Interviewer: The target is a carrier domain-containing protein from Clostridia.

Target sequence: MVFEKLKEIFGRVMPQCDPATITMDSVLATDLGVDSLNMMLLAITVEDEFKIRFSSDAKLETVKDIVDYVEANAK

Starting nanobody, numbered sequentially: QLQLVESGGGLVQAGGSMRLSCAASGSIETIASGWHRQAPGKQRELVAAIDDDGTYYDDSVKGRFTISRDNTKNTVYLQMNSLKVEDTAVYYCARIVYDGGWSFYWGQGTQVTVSS

Structure prediction before any mutation:
């Protein structure tokens, strides 16, 4: 399931982030403390894991936004 | 809209230096810029990144690579010194924008080949 894999990725990229606290409604910047550097690392990790590419049409505010983008673009 | 154009790649001997450039075709509020690389058969790795608060370098390139930017030219650079064969990869520039959410712009990549 995309959400469960995504929680594992957050734990890997952001060791200070407890994956158990993450929900679909979590706001990346504020609830999870994602900054621009973490976001770069998170983006390439998610892209490689799910074989997708985030383009400029992605607007990722919440965890759900990532899950939805992955489900719409993964093959 | 915004297009990123990499230049500066090519063939270089080990121990040599090379400077990569990444120019943007338009103006947009970029929060961070970075360089990634992908060697044959390997996953991509973030090499260097820069934002208003500082810089990041992967441990494998610290002391050898320097990221910088020139806001008057809307260009980001990667100066690579003391190059090693293991630095051989396609290098991609990236920019992060925040406008109601995180958005990404990727370059097409430029090949860097380090020969011994």
């Amino acid at each position: 399931m995309v959400f469960e894999k995504l929680k594992e990725i957050f734990g890997r990229v952001m060791p200070q982030c407890d994956p158990a606290t993450i929900t679909m409604d979590s706001v990346l910047a504020t609830d999870l403390g994602v900054d621009s550097l973490n976001m770069m690392l998170l983006a390439i990790t998610v892209e490689d894991e799910f074989k997708i590419r985030f383009s400029s049409d992605a607007k990722l505010e919440t965890v759900k936004d990532i899950v939805d983008y992955v489900e719409a673009n993964a093959k | 809209q915004l297009q990123l154009v990499e230049s500066g790649g090519g063939l270089v001997q080990a121990g040599g230096s090379m400077r990569l450039s990444c120019a943007a075709s338009g103006s947009i509020e970029t929060i961070a810029s970075g360089w990634h690389r992908q060697a044959p058969g390997k996953q991509r790795e973030l090499v260097a990144a820069i934002d208003d608060d500082g810089t990041y370098y992967d441990d494998s390139v610290k002391g050898r690579f320097t990221i910088s930017r020139d806001n008057t030219k809307n260009t980001v650079y990667l100066q690579m010194n003391s190059l090693k064969v293991e630095d051989t990869a396609v290098y991609y520039c990236a920019r992060i924008v925040y406008d109601g959410g995180w958005s990404f712009y990727w370059g097409q990549g430029t090949q860097v080949t380090v020969s011994s």

Designer: All structures and outcomes here are computed rather than measured, with binding changes reflecting how a structure prediction model scores each variant's interface.

Interviewer: What does D99Y, in the binder's CDR3, do?

Designer: It is predicted to be neutral. Tyrosine keeps the backbone hydrogen bond to target K59 but loses the salt bridge, suggesting that charge pair contributes little. The parent sequence keeps D99.

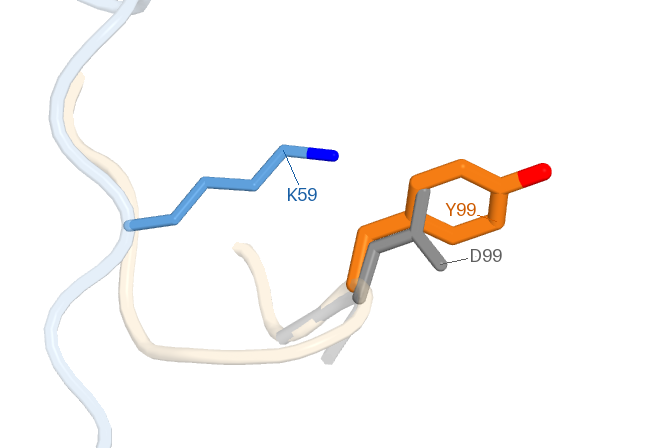
D99Y beside target K59, with the old side chain gray, the new one orange and target residues blue. Each close-up shows one of several predicted models, with close polar atoms joined by dashes; a bond that most other predictions lack is treated as absent in the text.

Interviewer: And W102Y, in the same loop?

Designer: Computed binding goes up, and this candidate becomes the parent sequence. Tyrosine gives up tryptophan's contacts with target D35 and S36, but still rests against L28 and M39 and keeps the backbone pairing with L60. It adds a hydrogen bond to the target's V34 backbone. A smaller ring may fit this largely hydrophobic patch better.

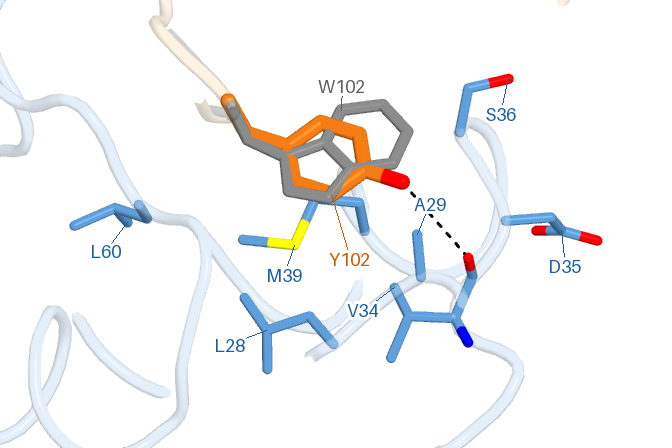
W102Y among target L28, V34, D35, S36, M39 and L60.

Interviewer: How does I96L+Y102E fare?

Designer: It is a poorer predicted binder, so neither mutation stays. In CDR3, leucine at 96 trades target M40 for S36, while glutamate at 102 retains only the backbone bond to target L60. Putting a charge where a ring covered nonpolar side chains is probably costly, though the pair leaves the cause unresolved.

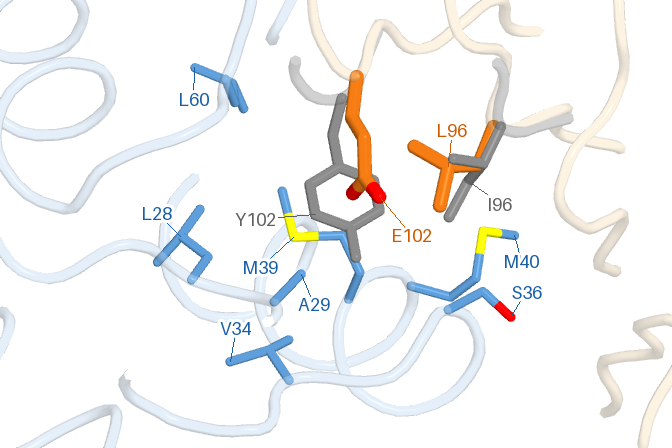
I96L+Y102E with target L28, V34, S36, M39, M40 and L60.

Interviewer: What about Y102F+S103I?

Designer: The modelled interface improves, and both mutations enter the parent sequence. Phenylalanine loses the hydroxyl's hydrogen bond but nestles against target L28, A29, V34 and M39. Isoleucine replaces serine's bond to the target's A58 backbone with contacts to S56 and K59. Both exchange a polar bond for packing, and either could explain the gain.

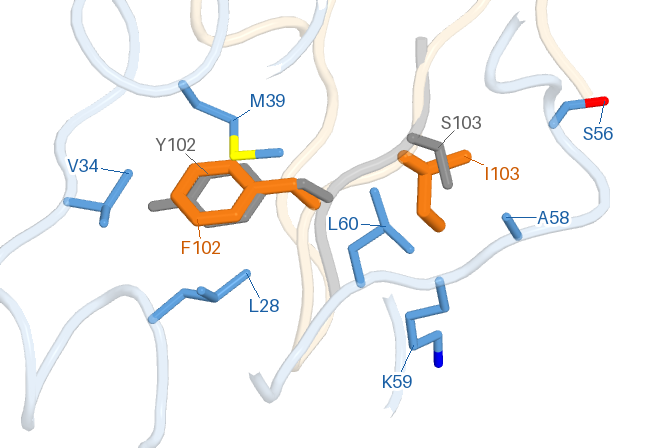
Y102F+S103I with target L28, V34, M39, S56, A58 and K59.

Interviewer: What happens with D99S+F102L?

Designer: Computed binding goes down, and the parent sequence stands. Serine loses the salt bridge to target K59, and leucine no longer reaches target A29 or V34. Since D99Y loses that bridge harmlessly, the missing ring is the likelier cause.

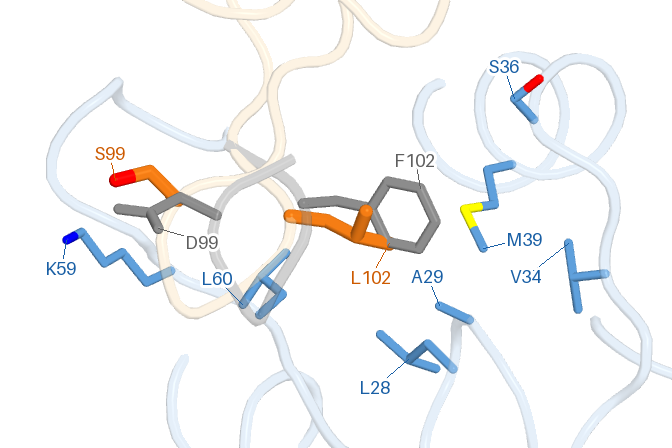
D99S+F102L with target L28, A29, V34, M39 and K59.

Interviewer: And D99W?

Designer: It is level by the score and isn't kept. Again the salt bridge to target K59 goes while the backbone bond survives, so the side chain here seems to matter little.

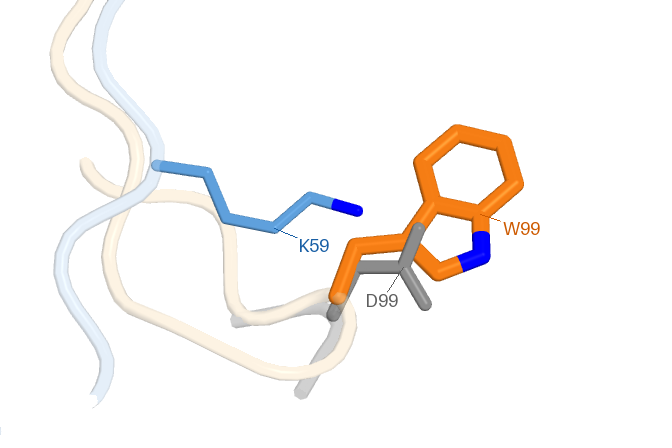
D99W beside target K59.

Interviewer: In CDR2, what does D51S do?

Designer: Computed binding holds steady, and D51 stays. Serine loses contact with target L37 but still hydrogen-bonds to S36, so a small polar group may suffice.

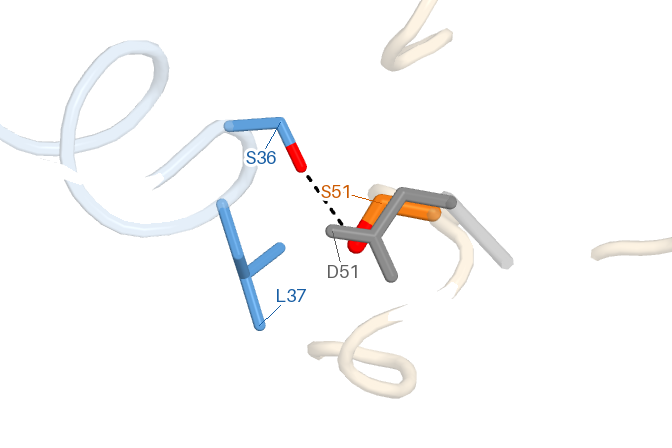
D51S beside target S36 and L37.

Interviewer: And its neighbor, I50K?

Designer: That is predicted to be neutral and isn't carried forward. Either side chain only grazes target L37, which may be why a charge is tolerated.

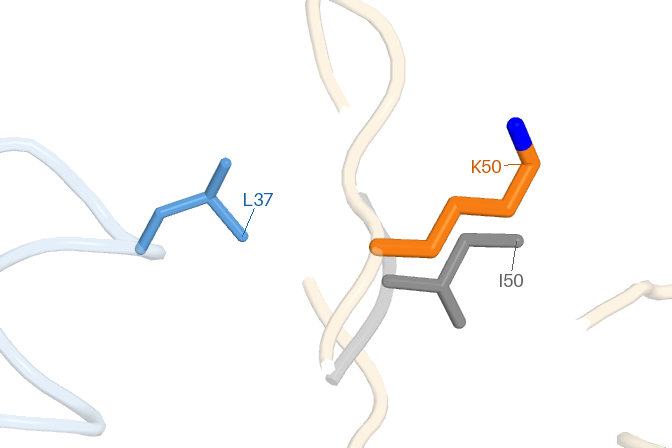
I50K near target L37.

Interviewer: How does I96L+F104N compare?

Designer: It scores about the same, leaving the parent sequence unchanged. Leucine again swaps target M40 for S36. Asparagine loses phenylalanine's close contacts with target M39, M40, A43 and F54, along with the backbone pairing to S56. That is a lot to lose without effect, so the mutations may offset each other.

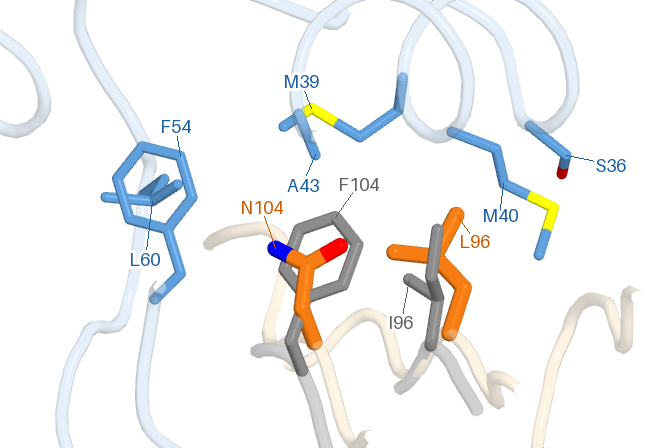
I96L+F104N with target S36, M39, M40, A43 and F54.

Interviewer: What about I96L alone?

Designer: It is predicted to be beneficial and joins the parent sequence. Here leucine reaches target S36 while keeping both M39 and M40. Branching farther from the backbone than isoleucine may suit this helix better. The result also suggests that F104N cancels the gain in the preceding candidate.

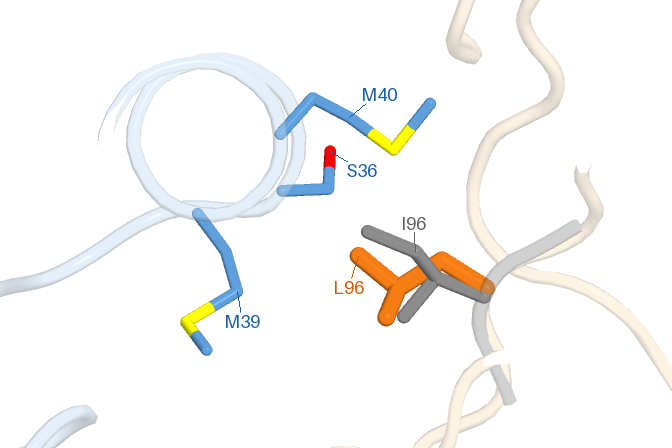
I96L against target S36, M39 and M40.

Interviewer: What does I103Y do?

Designer: The modelled interface deteriorates, so I103 stays. Tyrosine touches target A58 and K59 instead of S56 and K59. Binder D99 also loses its backbone bond to target K59, and binder L96 its contact with M40, as if the bulky ring unsettles the loop.

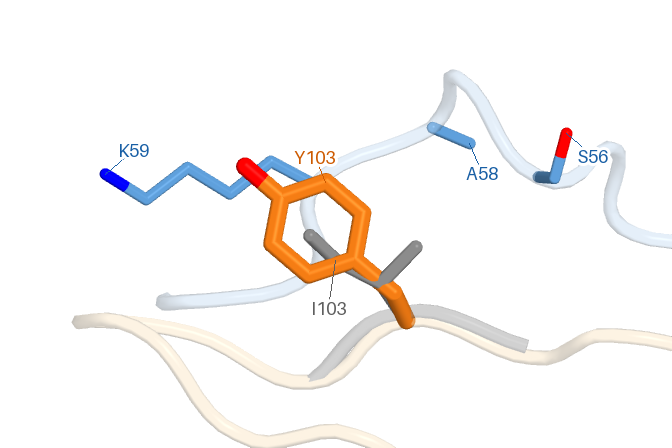
I103Y with target S56, A58 and K59.

Interviewer: And Y56S, in the binder's CDR2?

Designer: This candidate is inferior by the score and is dropped. Tyrosine leans on target L41, whereas serine merely brushes L37, probably leaving that hydrophobic surface less covered. Binder F104 also loses its backbone bond to target S56.

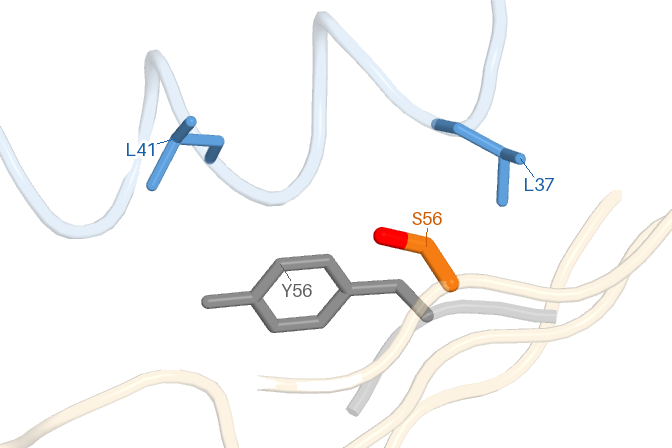
Y56S near target L37 and L41.

Interviewer: What about S33P, in CDR1?

Designer: Computed binding goes down sharply, and serine stays. Both residues hardly reach target M40, so direct contacts don't explain it. Proline restricts the backbone and lacks an amide hydrogen, which might disturb the nanobody's local structure.

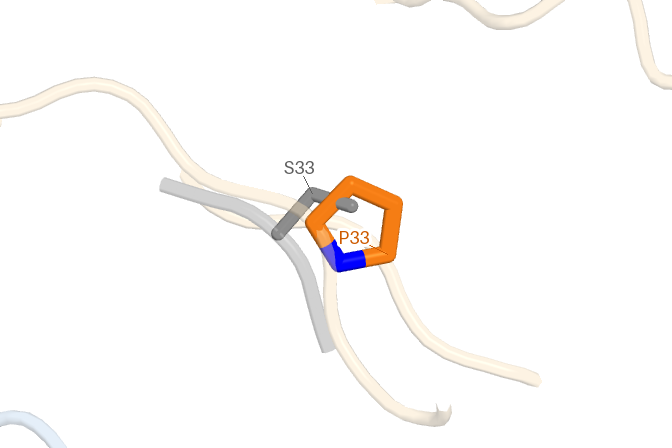
A close-up of S33P in the binder.

Interviewer: How does F104W fare?

Designer: It is predicted to be neutral, so F104 remains. Tryptophan preserves the contacts with target M39, M40 and A43 and the backbone bond to S56, and adds F54 and S55. There appears to be room for a larger ring, but no reward.

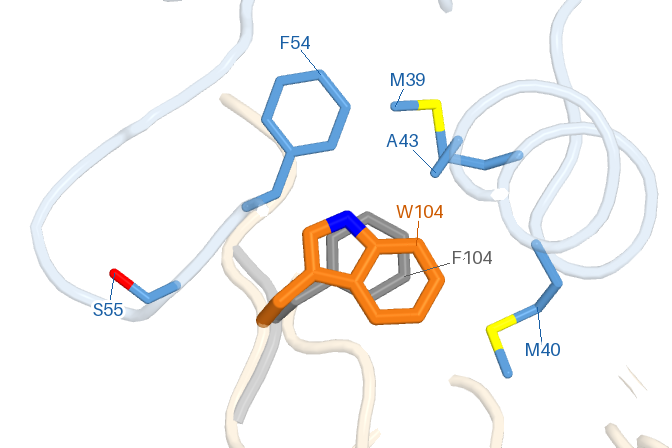
F104W with target M39, M40, A43, F54 and S55.

Interviewer: And L96T?

Designer: It is a poorer predicted binder and is set aside. Leucine spans target S36, M39 and M40, while threonine scarcely meets M40. It is probably too short and polar for these methionines.

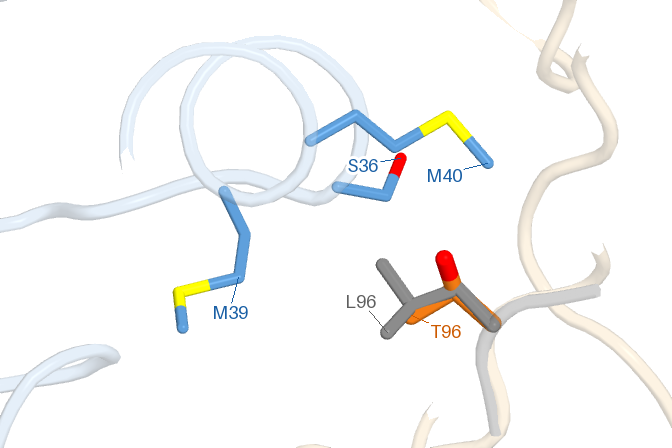
L96T with target S36, M39 and M40.

Interviewer: What comes of G100D+F104N?

Designer: The pair is predicted to be deleterious and isn't kept. Position 100 stays at the fringe of target K59 and E61, while asparagine again forfeits the ring's packing and the backbone bond to target S56. That loss is a plausible cause, but replacing a flexible glycine with an acid near target E61 could contribute.

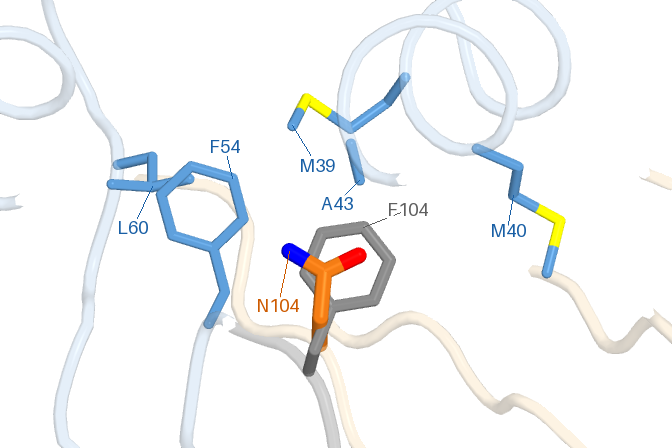
F104N with target M39, M40, A43, F54 and L60.

Interviewer: What does F102L do by itself?

Designer: The modelled interface deteriorates greatly, so F102 stays. Leucine holds on to target M39 and the backbone bond with L60, but loses L28, A29 and V34. Being hydrophobic is apparently not enough, and covering this patch seems to take a broad, flat ring.

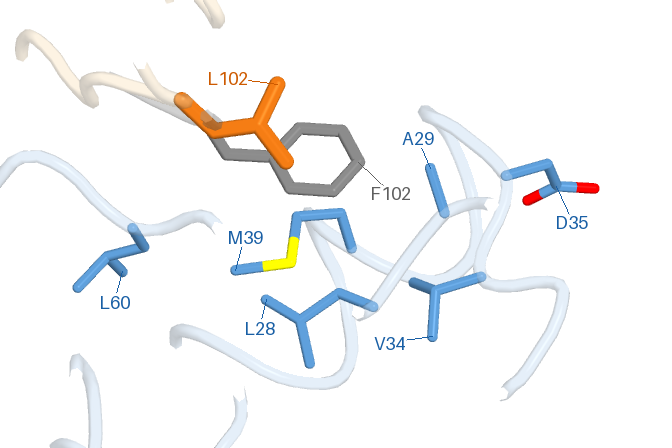
F102L with target L28, A29, V34, M39 and L60.

Interviewer: And I50L?

Designer: Computed binding is essentially unchanged, and I50 stays. Like isoleucine and lysine, leucine only skims target L37, consistent with a peripheral position.

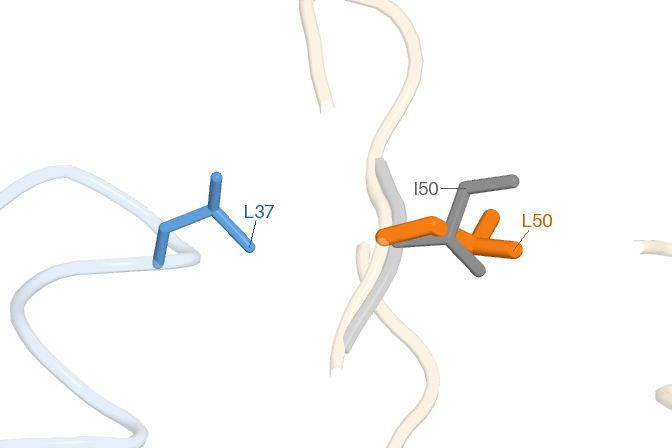
I50L near target L37.

Interviewer: Which candidate ranks highest overall?

Designer: The one carrying I96L+W102F+S103I relative to the start. It is a far better predicted binder than the starting nanobody, and its interface is modelled with confidence.

Its sequence: QLQLVESGGGLVQAGGSMRLSCAASGSIETIASGWHRQAPGKQRELVAAIDDDGTYYDDSVKGRFTISRDNTKNTVYLQMNSLKVEDTAVYYCARLVYDGGFIFYWGQGTQVTVSS

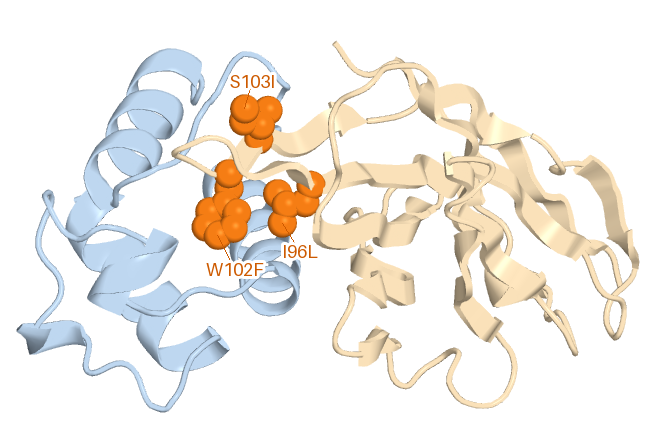
The whole final complex, with the target pale blue, the binder pale orange and side chains that differ from the start as orange spheres.

Interviewer: What does this target want from a binder?

Designer: The predictions favor a CDR3 with well-fitted hydrophobic side chains around target M39. They prefer a single aromatic ring at binder position 102, facing target L28, A29 and V34, and leucine at 96, across target S36, M39 and M40. At 104, either phenylalanine or tryptophan covers target M39, M40 and A43. Backbone hydrogen bonds from 102 and 104 to target L60 and S56 hold this stretch alongside the target, and between them isoleucine does better than tyrosine at 103. In CDR2, the predictions favor keeping binder Y56 against target L41.

Binder positions 50, 51 and 99 tolerate the single mutations tried, and the salt bridge to target K59 appears dispensable. The predictions argue most strongly against proline at 33 and leucine at 102, and also against threonine at 96 and serine at 56. Glutamate at 102 and asparagine at 104 look unfavorable too, though that is inferred from paired mutations.